The starting design is a 93-residue minibinder that lays its first and third helices against a cyanobacterial Lrp/AsnC family transcriptional regulator.

Target: MGVVNLDAVDWQILSILQQEARISFKELGQRIGLTGTAIAERVRKLEDEGIIKGYTIKLNREKVGLPVMAFFKLRVNVEHCKQLRELAVSLPEIIETHRVAGSEYYILKAVLPSMQHLELLMEKFLQLGSVEVSIVLSTPVADKSIQKRI

Starting binder: GEAQRRLYDRVKTILSIVRFAEPDIEEIVRRAESQPDNPLGRALVKAYAEFRVPFRELERAVDRRNPTEAQANALDAKYIALLQQFMHFAESQ

Co-folded model of the target and the binder:
């Protein structure tokens, strides 16, 4: 009953794609020692099984005008949880929302253009519960690939 | 009026957040000062010095209960520049 039906080739494919999603199947096959057709079949299987959930891009937040990144830690009474989730979905500033273990805690990740915008966002959540804000000063590890664990 | 009260409350909140982070920022600035040959460290030290001027001005204005939009905007701009240089230096370490 393991979670894994991935072989070593599958993990090599996943490792490379997490860093170079636009690599051709021909080049990927050359690195792994398979034909492009064999790679395509394995990738299709990984997609069909939901192991690969999708492909996306990484943005440079500074260059797109969103240099402030912050975590909001919210404690919300149970009667406001639905309103919190709906508010978080409606706000483009909120890029992740997590319900965490503990007393009705949510942790939200936001990207913002300024500190004044951050304060305005805080006001919206203060209507639902208590808010603690942590400004991200640096991100020493980011976007690290998920690798096979032994 | 209402607009001035909203500005005052907003600025107080922003200053509170900036003050909370200040010890962490100061620690890394001291590390940058110990690396005078590192251009990222020099940029961080410069950004920190430039941030402190509008920060102190806005603190004084809040103490007098008369901050202005221009003072808030000046701090915001310098703090963002500081955060960017902080990130660049810290990630180079």
């Amino acid at each position: 009953m393991g979670v894994v039906n991935l072989d070593a080739v599958d993990w090599q494919i996943l490792s490379i794609l997490q860093q170079e999603a636009r690599i051709s199947f021909k080049e990927l096959g050359q690195r792994i020692g398979l034909t492009g057709t064999a790679i395509a079949e394995r990738v299709r299987k990984l997609e069909d099984e939901g192991i690969i959930k999708g492909y996306t891009i990484k943005l440079n937040r500074e260059k797109v005008g969103l240099p402030v990144m912050a975590f909001f830690k919210l404690r919300v009474n149970v009667e406001h949880c639905k309103q919190l989730r709906e508010l978080a979905v409606s706000l483009p500033e909120i890029i992740e929302t997590h319900r965490v273990a503990g007393s009705e805690y949510y942790i939200l990740k936001a990207v913002l253009p300024s500190m004044q915008h951050l304060e305005l966002l805080m006001e919206k959540f203060l209507q639902l519960g208590s808010v603690e804000v942590s400004i991200v000063l640096s991100t020493p590890v980011a976007d690290k690939s998920i690798q096979k664990r032994i | 009026g209402e607009a001035q009260r909203r500005l005052y409350d907003r600025v107080k909140t922003i200053l509170s957040i900036v003050r909370f982070a200040e010890p962490d920022i100061e620690e890394i600035v001291r590390r940058a000062e110990s690396q005078p040959d590192n251009p990222l460290g020099r940029a961080l030290v410069k950004a920190y010095a430039e941030f402190r001027v509008p920060f102190r001005e806005l603190e004084r204005a809040v103490d007098r209960r008369n901050p202005t939009e221009a003072q808030a905007n000046a701090l915001d701009a310098k703090y963002i520049a500081l955060l960017q240089q902080f990130m660049h230096f810290a990630e180079s370490q």

The two helices flank target Met115 and Gln116. Helix 1 also reaches target Glu119 and Met122, helix 3 passes target Pro67 and Glu62, and both touch target Ile135 and Leu137. All structures and binding effects here come from computation, not measurement.

Each variant is compared with the parent sequence, meaning the best design up to that point. Residues belong to the binder unless marked as the target's.

## Serine at 80

This variant puts serine in place of Ile80, which rests on target Pro67 and Ser114 from helix 3. Predicted binding is weaker than in the parent sequence, so isoleucine stays. No reliable pose emerges, but a small polar side chain may cover the proline ring poorly.

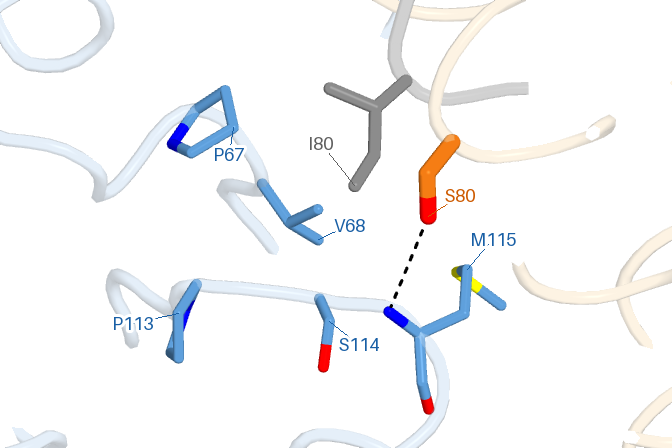
Serine (orange) in place of Ile80 (gray), with target residues including Pro67 and Ser114 in blue. In every panel, a dashed line is a polar contact in that particular model; the text goes by what most predictions agree on, which may be fewer bonds.

## Leucine at 80

Leucine in place of Ile80 changes the shape presented to target Pro67 and Ser114. The swap is computed to be unfavorable and is dropped. Its binding geometry is uncertain, but since the two residues match in size, the position of the branch may matter.

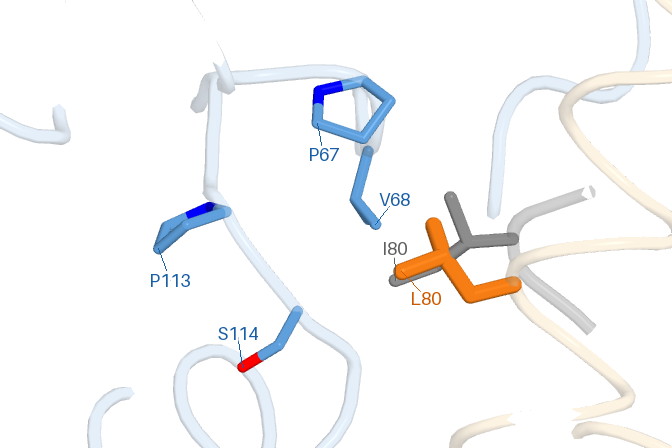
Leucine in place of Ile80, near target Pro67, Val68, Pro113 and Ser114.

## Glutamate at 79

Glutamate in place of Tyr79 replaces a helix 3 ring that leans on target Met115. The modelled complex is likely looser, and tyrosine is kept. The variant cannot be placed with confidence, though a carboxylate is plausibly a poor partner for a nonpolar methionine.

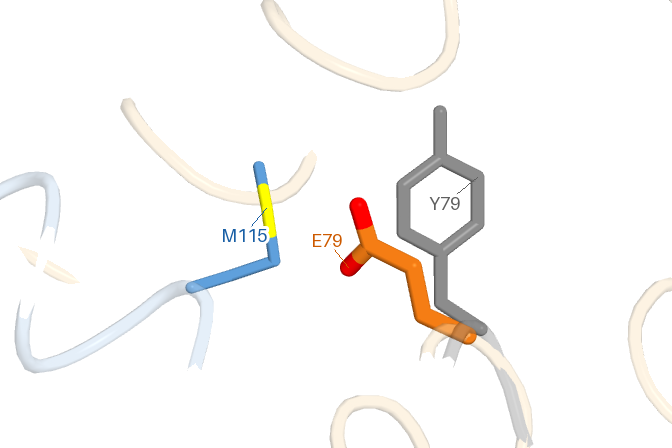
Glutamate in place of Tyr79, laid onto the earlier design's pose beside target Met115.

## Valine at 84, lysine at 87

Two helix 3 swaps come together: valine in place of Gln84, which touches target Glu62 and Pro67, and lysine in place of Met87, which touches the same glutamate. Per the model, the pair probably enhances recognition, and both enter the parent sequence.

Val84 keeps contact with target Glu62, and His88 now packs there too. Lys87 only grazes target Arg61, Glu62, Leu137 and Ser138. A closer fit or a positive charge near the glutamate could help, but neither swap can be credited alone.

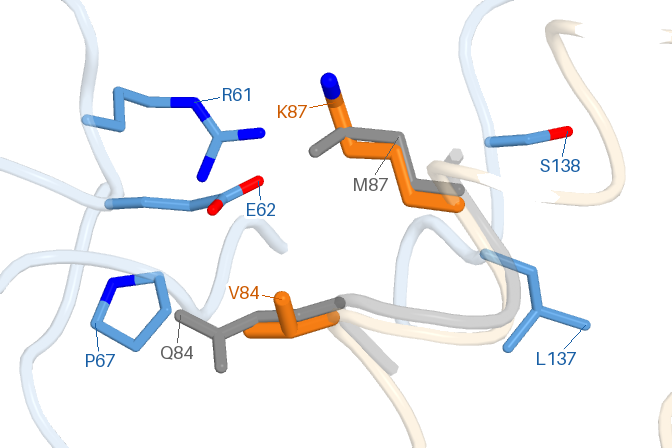
Valine in place of Gln84 and lysine in place of Met87, with target Arg61, Glu62, Pro67, Leu137 and Ser138.

## Threonine at 10

On helix 1, threonine goes in place of Arg10, which hydrogen-bonds to target Gln116 and lies against target Glu119. For predicted binding, the swap is neutral, so arginine stays. Thr10 touches and hydrogen-bonds to target Glu119, while Ile14 loses contact with that residue. One polar contact may simply stand in for another.

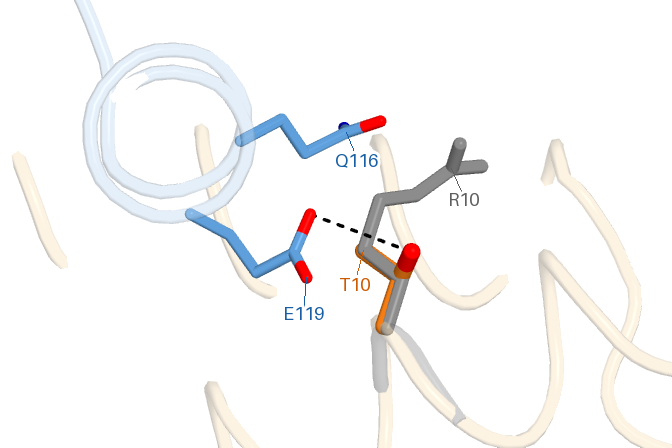
Threonine in place of Arg10, with target Gln116 and Glu119.

## Valine at 86, threonine at 87

This variant has valine in place of Phe86, which rests on target Leu137, and threonine in place of Lys87, which skims that residue and others nearby. Binding is predicted to be about as strong as in the parent sequence, and neither swap is kept.

Val86 hardly reaches target Leu137, Thr87 hydrogen-bonds to that leucine's backbone, and Glu91 loses contact with target Thr139. The added bond may offset the lost packing.

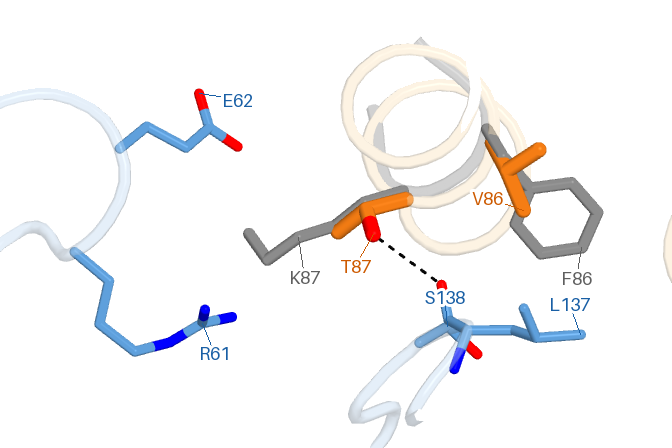
Valine in place of Phe86 and threonine in place of Lys87, with target Arg61, Glu62, Leu137 and Ser138.

## Asparagine at 13

Asparagine goes in place of Thr13, a helix 1 residue lying against target Glu119 and Met122. The swap has no clear computed effect, so threonine remains. Asn13 keeps both contacts and adds a hydrogen bond to the glutamate, which perhaps only repays the cost of displacing water.

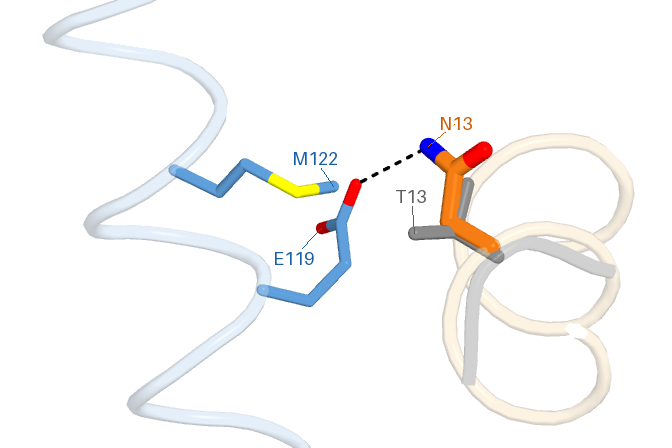
Asparagine in place of Thr13, with target Glu119 and Met122.

## Valine at 80

Valine in place of Ile80 takes one carbon off the side chain facing target Pro67 and Ser114. The modelled complex is likely tighter, and Val80 joins the parent sequence.

Valine keeps the proline contact but loses the serine. Around target Gln116, Arg10 gains packing, Ile14 loses it, and Asn73 and Asp76 lose hydrogen bonds to the side chain. These shifts do not readily explain the gain. Given the serine and leucine results, the site seems to prefer a compact, nonpolar residue branched at the beta carbon.

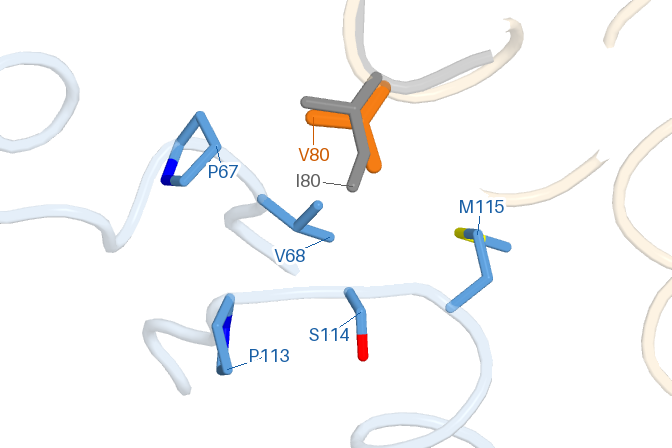
Valine in place of Ile80, with target Pro67, Val68 and Ser114 among the residues shown.

## Leucine at 24

Leucine goes in place of Asp24, which just brushes target Leu137 from helix 1. Per the model, this probably leaves recognition intact, and the parent sequence is unchanged. Leu24 does settle against the target leucine, but the contact may be too peripheral to matter.

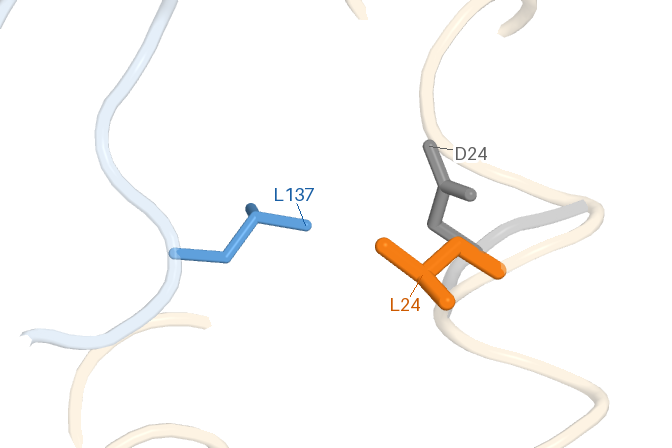
Leucine in place of Asp24, beside target Leu137.

## Glutamate at 76

Glutamate in place of Asp76 lengthens a helix 3 side chain that touches target Ser114 and Met115 and hydrogen-bonds to the backbone of target Met115 and Gln116. For predicted binding, the swap is strongly detrimental, so aspartate stays.

Glu76 still touches target Met115, but loses the backbone bonds and brings its charge close to target Glu119. Arg10 gains a salt bridge to that target glutamate, yet Arg10, Thr13 and Ile14 all stop packing against it. Aspartate probably has just the reach to cap the exposed backbone NH groups where the target helix begins.

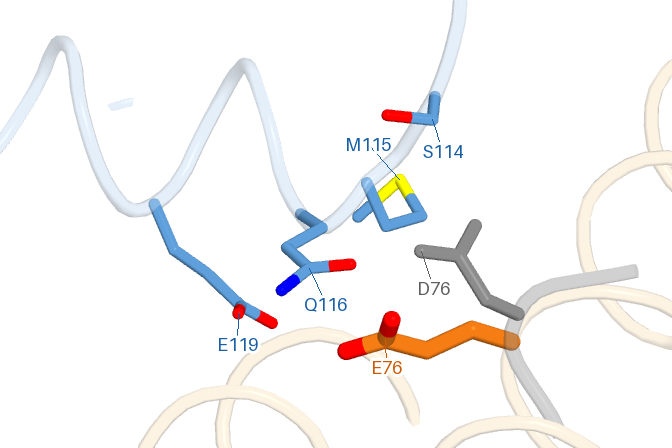
Glutamate in place of Asp76, with target Ser114, Met115, Gln116 and Glu119.

## Glutamate at 80

Here glutamate goes in place of Val80, which sits on target Pro67. Predicted binding is far weaker than in the parent sequence, and valine is retained.

Glu80 leaves the proline for target Ser114 and Met115, bonding to the methionine's backbone. Asp76 loses that same bond and its serine contact, and ends up near the like charge of target Glu119. Thr13 also loses target Met122. A new salt bridge from Arg10 to target Glu119 and an Ile17 contact with target Val133 evidently cannot compensate. The added carboxylate appears to push Asp76 out of its site.

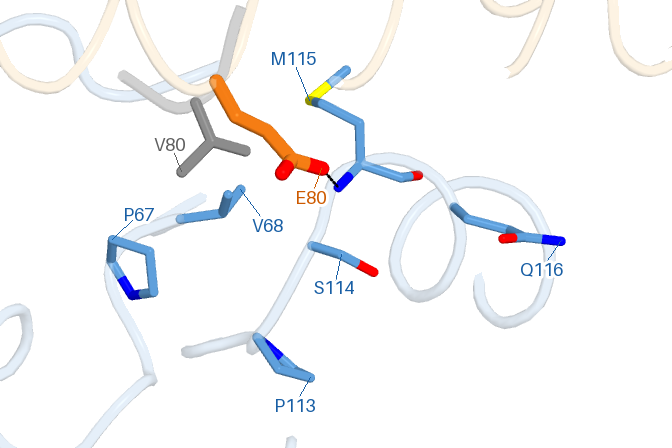
Glutamate in place of Val80, with target residues including Pro67, Ser114, Met115 and Gln116.

## Leucine at 72

Leucine goes in place of Ala72, a helix 3 residue with no consistent target contact. The swap is computed to be favorable and is carried forward.

Leu72 lies against target Gln116, with which Ile14 regains packing and Asn73 its hydrogen bond. Arg10 trades its packing there for a salt bridge with target Glu119. The larger side chain probably fills space beside the glutamine and steadies it among its partners.

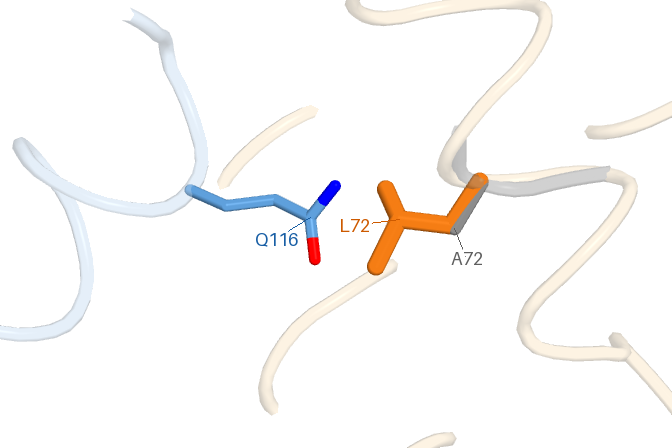
Leucine in place of Ala72, beside target Gln116.

## Glutamine at 69, isoleucine at 86

Toward opposite ends of helix 3, glutamine goes in place of Glu69, which has no lasting target contact, and isoleucine in place of Phe86, which touches target Leu137. The modelled complex is likely tighter, so the parent sequence takes both.

Gln69 hydrogen-bonds to target Gln116, while Ile86 preserves the leucine contact. The new bond, the removed negative charge or the reshaped packing could each contribute, and this variant cannot separate them.

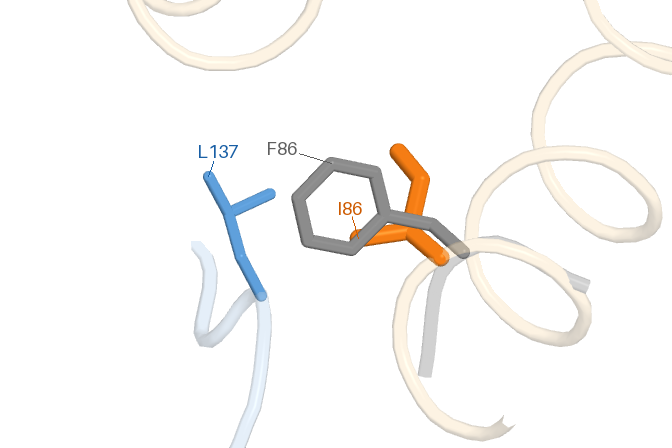
Isoleucine in place of Phe86, beside target Leu137.

## Valine at 86

Valine in place of Ile86 shortens the side chain resting on target Leu137. Per the model, recognition is probably unchanged, and isoleucine stays. Val86 still packs against the leucine, which suggests some latitude in the size of the nonpolar residue here.

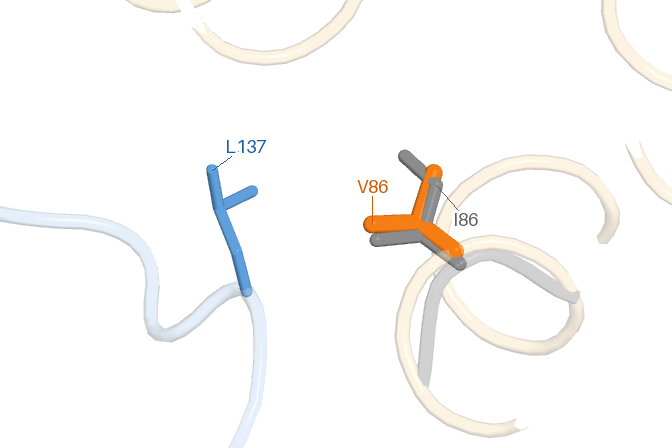
Valine in place of Ile86, beside target Leu137.

## Threonine at 10 in a new background

Threonine again goes in place of Arg10, which now bonds to the backbone of target Gln116 and both touches and forms a salt bridge with target Glu119. For predicted binding, the swap is neutral and is not kept. Thr10 retains only the packing on the glutamate, so arginine's polar contacts seem to add little, perhaps because water competes for them.

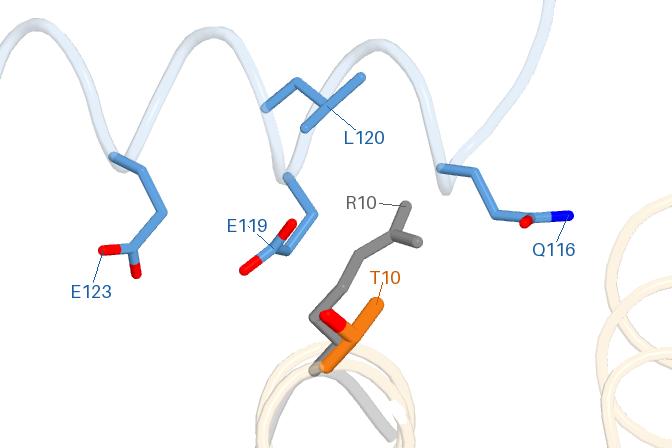
Threonine in place of Arg10, with target Gln116, Glu119, Leu120 and Glu123.

## Arginine at 9

Arginine in place of Asp9 reverses the charge at a helix 1 position that makes no regular contact with the target. Binding is expected to be about as strong as in the parent sequence, which stands. Arg9 finds no stable partner either, the likely reason its charge matters so little.

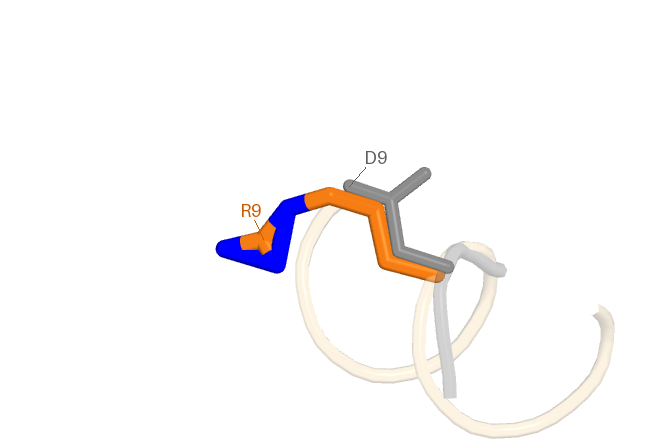
Arginine in place of Asp9, with no target residue close enough to draw.

## The best design and what the target wants

The top-ranked design carries Gln69, Leu72, Val80, Val84, Ile86 and Lys87, and its predicted binding is far better than that of the starting design.

Final binder: GEAQRRLYDRVKTILSIVRFAEPDIEEIVRRAESQPDNPLGRALVKAYAEFRVPFRELERAVDRRNPTQAQLNALDAKYVALLVQIKHFAESQ

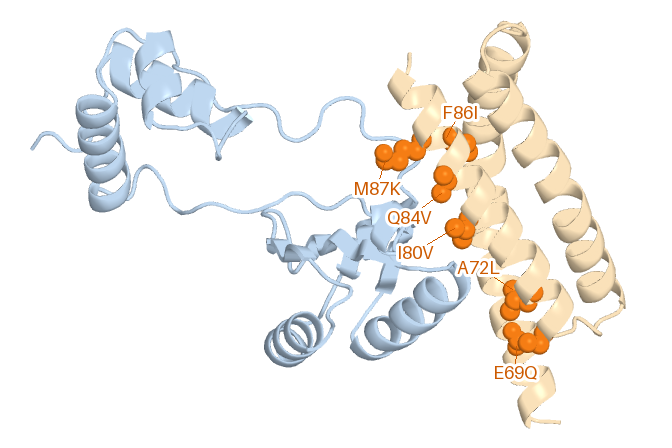
The final complex, with the target in pale blue, the binder in pale orange and the side chains that differ from the start as orange spheres.

The predictions favor an interface centered on target Met115 and Gln116. That means a short carboxylate, Asp76, bonding to their backbone, Tyr79 covering the methionine alongside Ile14 and Ile17, and a compact valine at 80 against target Pro67 and Val68. Target Gln116 is favorably flanked by leucine at 72, with the amides of Gln69 and Asn73 supplying hydrogen bonds.

Farther along, isoleucine and valine at 86 serve about equally against target Leu137, while Val84 and His88 meet target Glu62. Val84 with Lys87, and Gln69 with Ile86, are supported only as pairs. Positions 9, 10, 13 and 24 tolerate the swaps tried without predicted gain, even where a contact is added.

The predictions disfavor serine or leucine at 80 and glutamate at 79. Above all, they argue against glutamate at 76 or 80, either of which disrupts the hold that position 76 has on the target backbone.